Target, the first KH domain-containing protein of the KRR1 small subunit processome component from Rosoideae: MDENSQKLDNTGYESMTLLFKKQGLCKEENLNQVWKKEVETVFESHGLSCELNWDECKMTVSATERTQDRRIIYRGARALCVLACGLGTEWVEPIVSGSVHSDVMKITIPDGMTEDDFSSKYHDFIFKFEDKFGLPRKLSCFVLYQEAAVVVLSDKAGSTSIVRNLVTSCLLGDDPFDEDHFHELFLDDV

Starting minibinder: MSREEVEKKLEKIFGKPKPEALEELLDDEDFRKEVMKIPEDMPPDQAESRVALLFFKARKERAER

Here is the predicted structure of the unmutated complex.
């Protein structure tokens, strides 16, 4: 399933639209009230446009004639994804500018697993990732564990892919944390 | 602010020993000052997010020196 993106636009400009739930937004601010000042301003300074449709619960980022680099559209979409996960607008500029990389991974209990078994697996993953192997320091990342999502933030580009692979295989899949495999993941990444 | 005060606050925010990634910044006075500004009544999830933001800002400033 794609992110409901629409590449169909009568102007030819690329756009991406994300759905959100109002109750999932950051509770320390009212996004609808701060959107223009805190989100639009940042997007426009990078040659993007954006729209918040509060009634339909949609956020859109679009390229404009001022967009210099196609990749910034994807960073804009990522900034919207973290807003949808409850992070505050203070994250928009770092993510759009590229100084912080982000990834949002939806967490769904695998078919055939009970809530209790998944909770144990989740806590075991967190202990190994955070405490036993100390990966956040090595990867220069922060991982925010939410009820339905894992959010990864890093100033090191390759780190989000590594964490996604670990979550996919070790938390959502059947592969255990294997110390030998984790040593391979410590290879210097420039 | 002392290193010990910041460590206790971080442990309260995270509900466990502070993330290992923060160790390199505990000697940074500016980082310690910003952590101590986090309101004590901020919800834990938001406080964690604020610490993460402060971490990346501090690392960016160090790299620019």
């Amino acid at each position: 399933m794609d992110e409901n993106s629409q590449k169909l636009d009568n102007t030819g400009y690329e756009s991406m639209t994300l759905l959100f739930k109002k109750q999932g937004l950051c509770k320390e601010e009212n996004l609808n009230q701060v959107w223009k000042k805190e989100v639009e301003t940042v997007f426009e300074s990078h040659g993007l446009s954006c729209e918040l449709n509060w009634d339909e619960c949609k956020m859109t980022v679009s390229a404009t004639e001022r967009t210099q680099d196609r990749r910034i559209i994807y960073r804009g979409a990522r900034a919207l994804c973290v807003l949808a996960c409850g992070l505050g607008t203070e994250w928009v500029e770092p993510i759009v500018s590229g100084s912080v990389h982000s990834d949002v991974m939806k967490i769904t209990i695998p078919d055939g697993m009970t809530e209790d078994d998944f909770s144990s697996k989740y806590h075991d993953f967190i202990f190994k990732f955070e405490d036993k192997f100390g990966l956040p320091r090595k990867l220069s990342c922060f991982v925010l564990y939410q009820e339905a999502a894992v959010v990864v933030l890093s100033d090191k580009a390759g780190s989000t892919s590594i964490v996604r692979n670990l979550v996919t295989s070790c938390l959502l899949g059947d592969d255990p944390f294997d110390e030998d495999h984790f040593h391979e993941l410590f290879l210097d990444d420039v | 602010m002392s290193r010990e005060e910041v460590e206790k606050k971080l442990e309260k925010i995270f509900g466990k020993p502070k993330p290992e990634a923060l160790e390199e910044l505990l000697d940074d006075e500016d980082f310690r000052k910003e952590v101590m500004k986090i309101p004590e009544d901020m919800p834990p999830d938001q406080a964690e997010s604020r610490v993460a933001l402060l971490f990346f800002k501090a690392r960016k400033e160090r790299a620019e020196r």

All structures and effects on binding were computed, not measured.

## Round 1: Glu20 and Ser49

The starting binder, the first template, received tyrosine in place of Glu20, which touched target Arg137, and aspartate in place of Ser49, which hydrogen-bonded to target Trp91. Predicted affinity fell sharply. No reliable pose emerged, but burying a charge beside tryptophan may have been costly.

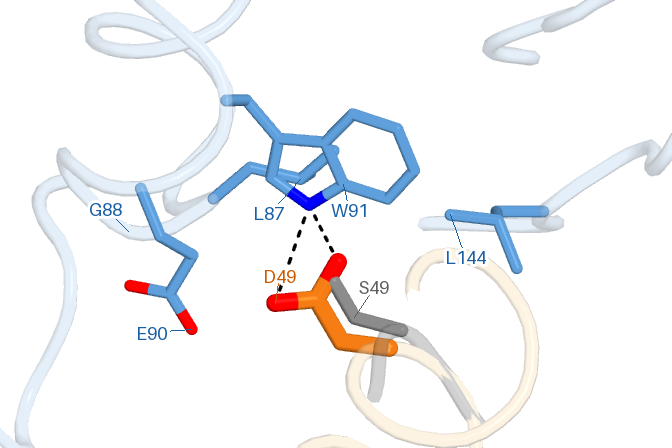
Aspartate (orange) in place of Ser49 (gray), with target Glu90, Trp91 and Leu144 in blue. Dashes in these pictures mark polar contacts in a single prediction; only those that persist from model to model count as bonds in the text.

## Round 2: Ala52 and Leu53

Tyrosine went in place of Ala52, which touched target Trp91 and Phe142, and valine in place of Leu53, which lay against target Glu90 and Trp91. Computed binding went up, making this the template. Val53 kept leucine's partners, while Tyr52 added packing and a backbone hydrogen bond with target Cys141. The ring plausibly filled space that alanine left empty, though contacts also shifted elsewhere.

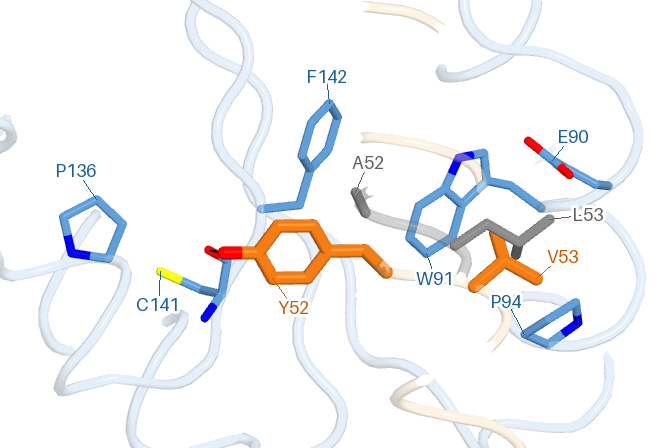
Tyrosine and valine in place of Ala52 and Leu53, near target Glu90, Trp91, Cys141 and Phe142.

## Round 3: Ala21, Glu40 and Asp45

Leucine in place of Ala21, which grazed target Ser140, came with aspartate in place of Glu40 and glutamate in place of Asp45, both lacking steady contacts. This better predicted binder became the template. Leu21 packed against target Arg137 and Ser140, while the other two stayed clear and binder Tyr52 lost its hydrogen bond. Added nonpolar packing may have helped, although no replacement was tested alone.

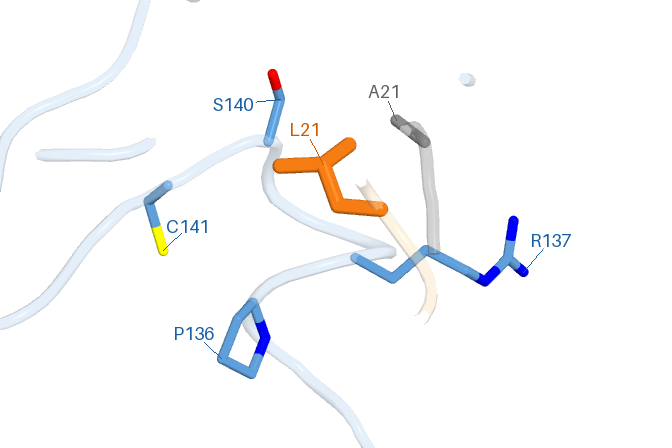
Leucine in place of Ala21 near target Arg137 and Ser140, with the old binder overlaid on the new pose.

## Round 4: Glu48 and Tyr52

Next came glutamine in place of Glu48, which had no steady partner, and phenylalanine in place of Tyr52, which touched target Trp91 and Phe142. Predicted affinity rose, and both were carried forward. Phe52 kept those aromatic neighbours, and Gln48 brushed target Phe142. The contacts hardly changed, but shedding a charge and a hydroxyl perhaps suited this nonpolar patch.

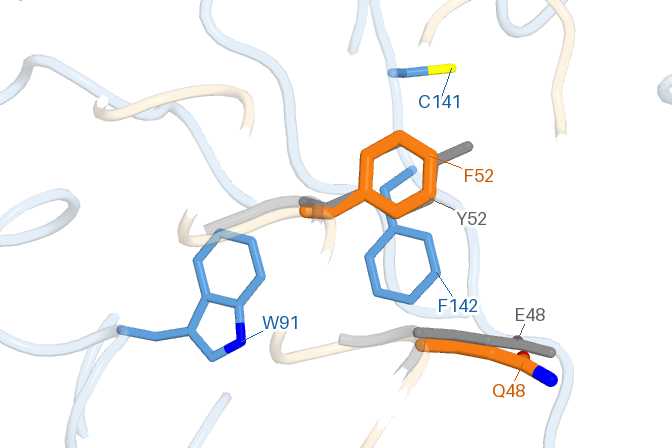
Phenylalanine and glutamine in place of Tyr52 and Glu48, near target Trp91 and Phe142.

## Round 5: Pro43 and Gln48

Arginine went in place of Pro43, which rested on target Glu28, and valine in place of Gln48, which skimmed target Phe142. Computed binding held about level, so the template stayed. Arg43 formed a salt bridge and a backbone hydrogen bond with target Glu28, and Val48 settled against target Phe142. Exposed charge pairs often gain little because water competes for them.

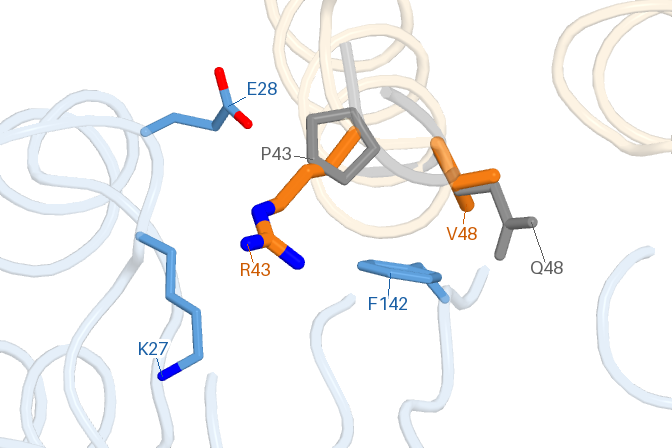
Arginine and valine in place of Pro43 and Gln48, near target Lys27, Glu28 and Phe142.

## Round 6: Leu21, Ser49 and Phe56

The binder took tyrosine in place of Leu21 and methionine in place of both Ser49 and Phe56. On the target, the leucine had touched Arg137 and Ser140, the serine Trp91 and Phe142, and the phenylalanine Trp91, Val100 and Leu153 through Asp155. The result was a far poorer predicted binder. Without a dependable pose, losing serine's hydrogen bond or phenylalanine's fit remained only possible causes.

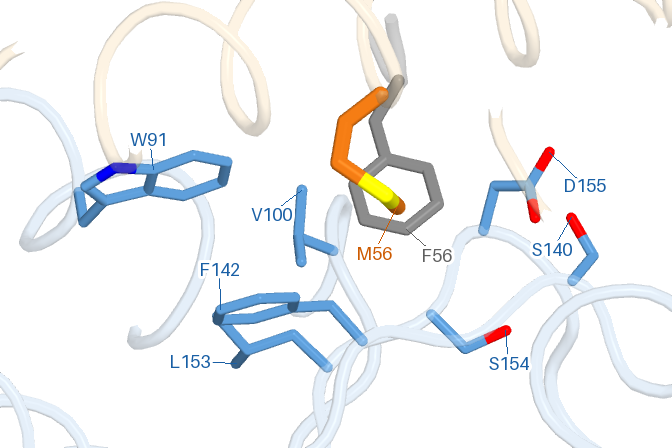
Methionine in place of Phe56, among target Trp91, Val100 and Leu153.

## Round 7: Met42 and Phe56

Tyrosine in place of Met42, which had no steady contact, accompanied tryptophan in place of Phe56, seated among target Trp91, Val100 and Leu153. Predicted affinity decreased. Tyr42 reached target Glu28, while Trp56 lost target Val100 but gained Cys141, Phe142 and a hydrogen bond to Asp155. The larger ring may have fitted less comfortably despite touching more.

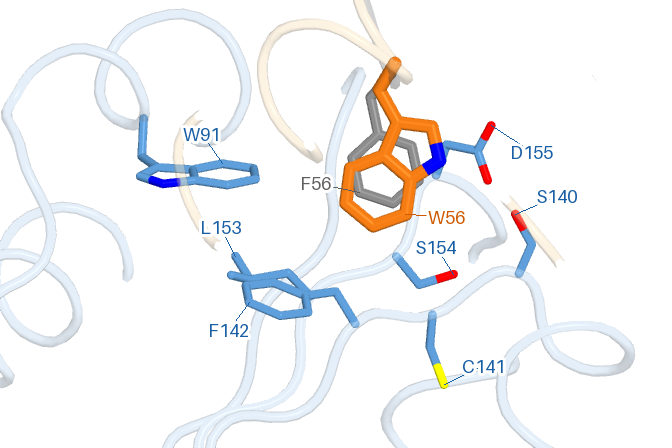
Tryptophan in place of Phe56, near target Trp91, Cys141 and Asp155.

## Round 8: Glu20 and Arg59

Alanine went in place of Glu20 and glycine in place of Arg59, the salt-bridge partners of target Arg137 and Asp155 respectively. Computed binding went down steeply. Ala20 still touched target Arg137, but both bridges vanished, as did the hydrogen bond to target Ser140. These losses probably mattered, and glycine can also loosen a helix.

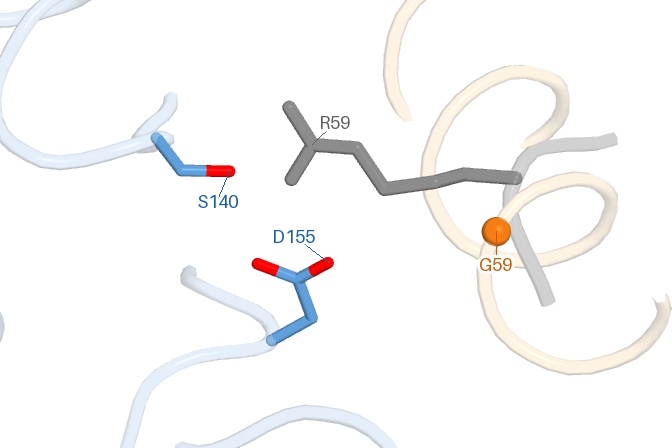
Glycine in place of Arg59, near target Ser140 and Asp155.

## Round 9: Leu21 and Phe56

Methionine in place of Leu21, which lay against target Arg137 and Ser140, was paired with tryptophan in place of Phe56, beside target Trp91 and Val100. The variant was predicted to bind more weakly. Both positions kept their partners, and Trp56 added others, including a hydrogen bond to target Asp155, so contacts did not explain the decline.

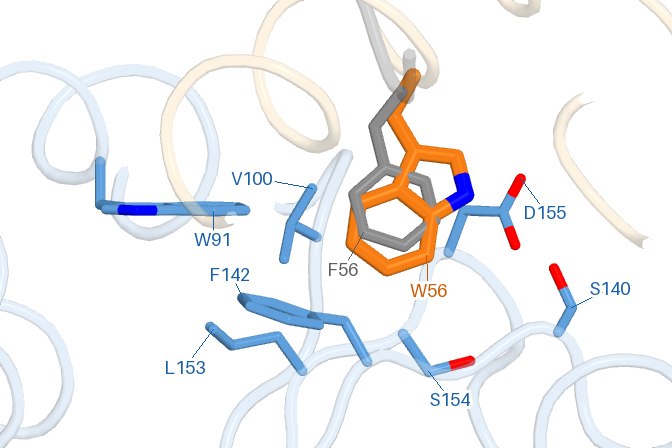
Tryptophan in place of Phe56, near target Val100, Phe142 and Asp155.

## Round 10: Leu21 and Arg59

This round put isoleucine in place of Leu21, which touched target Arg137 and Ser140, and tyrosine in place of Arg59, which bonded to target Ser140 and Asp155. Predicted affinity fell greatly. The pose was uncertain, but neutral tyrosine could not have reproduced arginine's salt bridge.

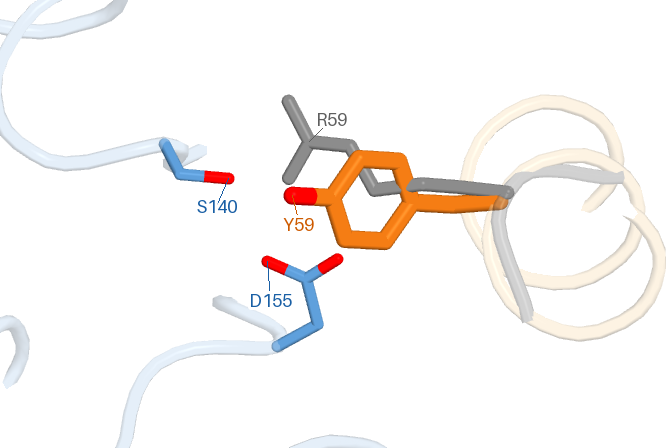
Tyrosine in place of Arg59, overlaid on the template's pose near target Ser140 and Asp155.

## Round 11: Glu45 and Gln46

Proline went in place of Glu45, which grazed target Gln146, and methionine in place of Gln46, which touched target Glu28. Predicted affinity barely moved, and neither was kept. Pro45 brushed target Leu144, while binder positions 43 and 46 lost contact with target Glu28, suggesting that this edge contributed little.

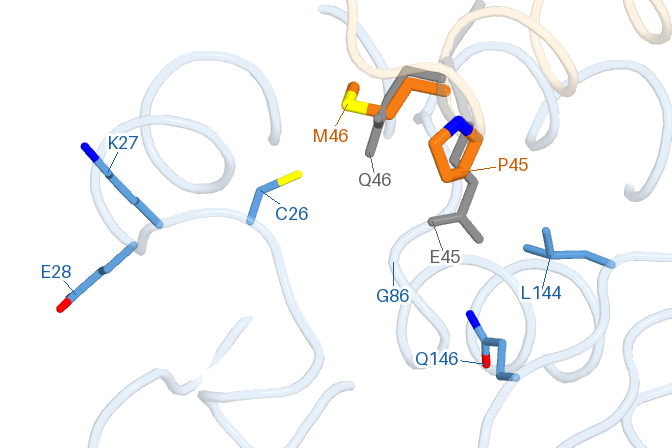
Methionine and proline in place of Gln46 and Glu45, near target Glu28, Leu144 and Gln146.

## Round 12: Pro43 and Val53

Valine in place of Pro43, a neighbour of target Glu28, came with arginine in place of Val53, which touched target Glu90 and Trp91. Computed binding was essentially unchanged, and the template stood. Val43's backbone hydrogen-bonded to target Glu28, while Arg53 reached target Pro94 and bonded to Glu90's backbone. The cost of ordering a flexible arginine may have offset these gains.

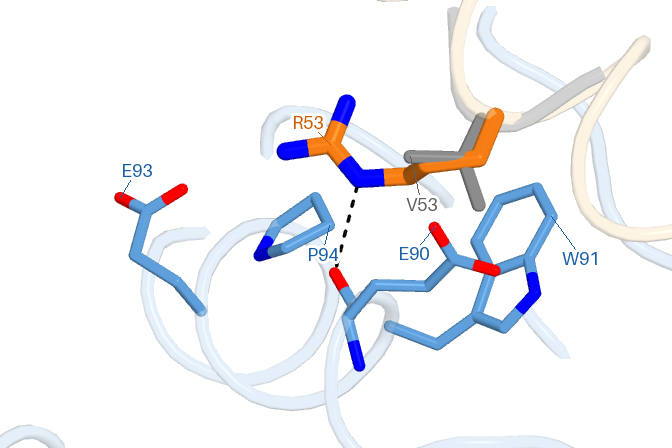
Arginine in place of Val53, near target Glu90, Trp91 and Pro94.

## Round 13: Phe52 and Arg59

The binder received glutamine in place of Phe52, which lay against target Trp91 and Phe142, and tyrosine in place of Arg59, partner to target Ser140 and Asp155. It was predicted to bind far more weakly. No trustworthy pose remained, plausibly because aromatic packing and a charge pair disappeared together.

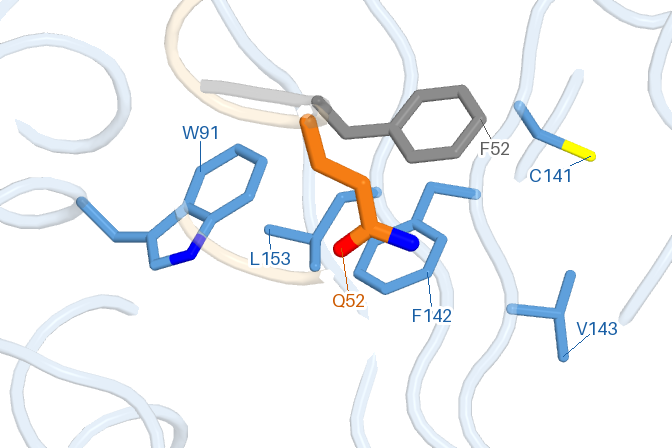
Glutamine in place of Phe52, overlaid on the template's pose near target Trp91 and Phe142.

## Round 14: Glu45 and Val53

Aspartate went in place of Glu45, which skimmed target Gln146, and tyrosine in place of Val53, beside target Glu90 and Trp91. Predicted affinity stayed similar, leaving the template unchanged. Asp45 met target Leu144 and Tyr53 kept valine's partners, but binder Phe52 lost target Trp91, perhaps cancelling any benefit.

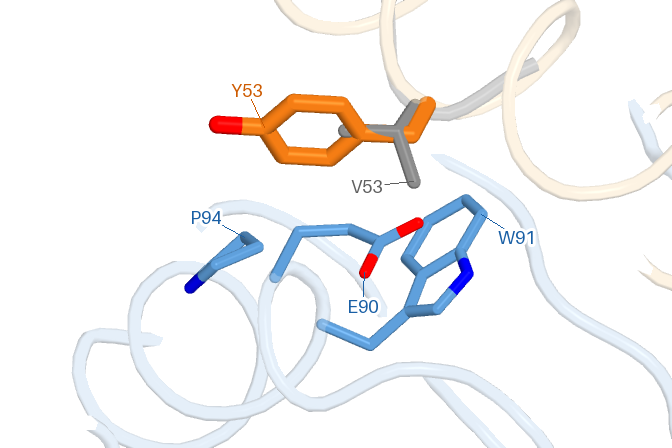
Tyrosine in place of Val53, near target Glu90, Trp91 and Pro94.

## Round 15: Leu21 and Phe56

Valine in place of Leu21, which touched target Arg137 and Ser140, joined tryptophan in place of Phe56, among target Trp91, Val100 and Leu153. Predicted affinity decreased sharply. Val21 only grazed target Ser140, Trp56 added target Cys141 and Phe142, and binder Arg59 lost its hydrogen bond to target Ser140. Valine's shorter reach may have compounded an awkward tryptophan fit.

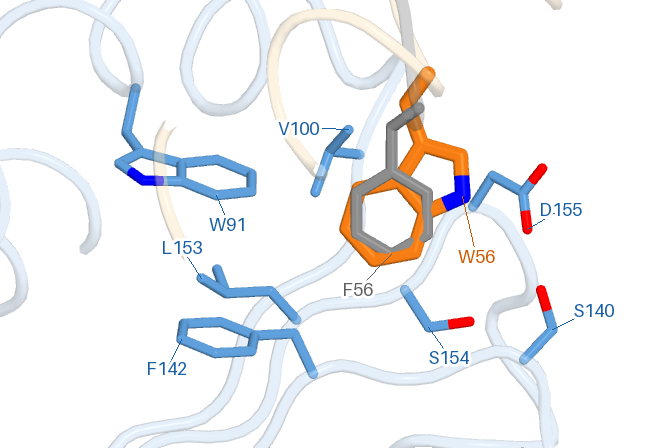
Tryptophan in place of Phe56, near target Trp91, Ser140 and Phe142.

## What the predictions favored

The round 4 template finished best, a far better predicted binder than the start, carrying Leu21, Asp40, Glu45, Gln48, Phe52 and Val53.

Final sequence: MSREEVEKKLEKIFGKPKPELLEELLDDEDFRKEVMKIPDDMPPEQAQSRVFVLFFKARKERAER

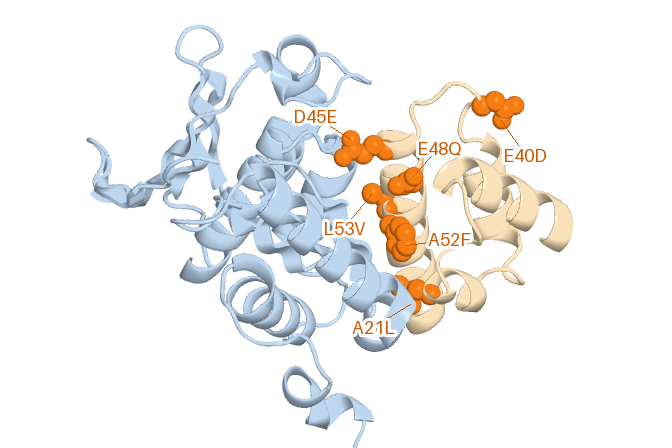
The final complex, with the target pale blue, the binder pale orange and replaced side chains as orange spheres.

The predictions favored an aromatic core, with binder Phe52 against target Trp91 and Phe142, and binder Phe56 among target Trp91, Val100 and Leu153. Around it, they favored binder Arg59 pairing with target Asp155, a small hydrogen-bonding Ser49 beside target Trp91, and acidic Glu20 and nonpolar Leu21 against target Arg137. Binder positions 43, 45, 46 and 53 tolerated varied chemistry.

Although replacements always came in combination, the predictions argued against tryptophan or methionine at binder position 56, glutamine at 52, and giving up Glu20, Leu21, Ser49 or Arg59.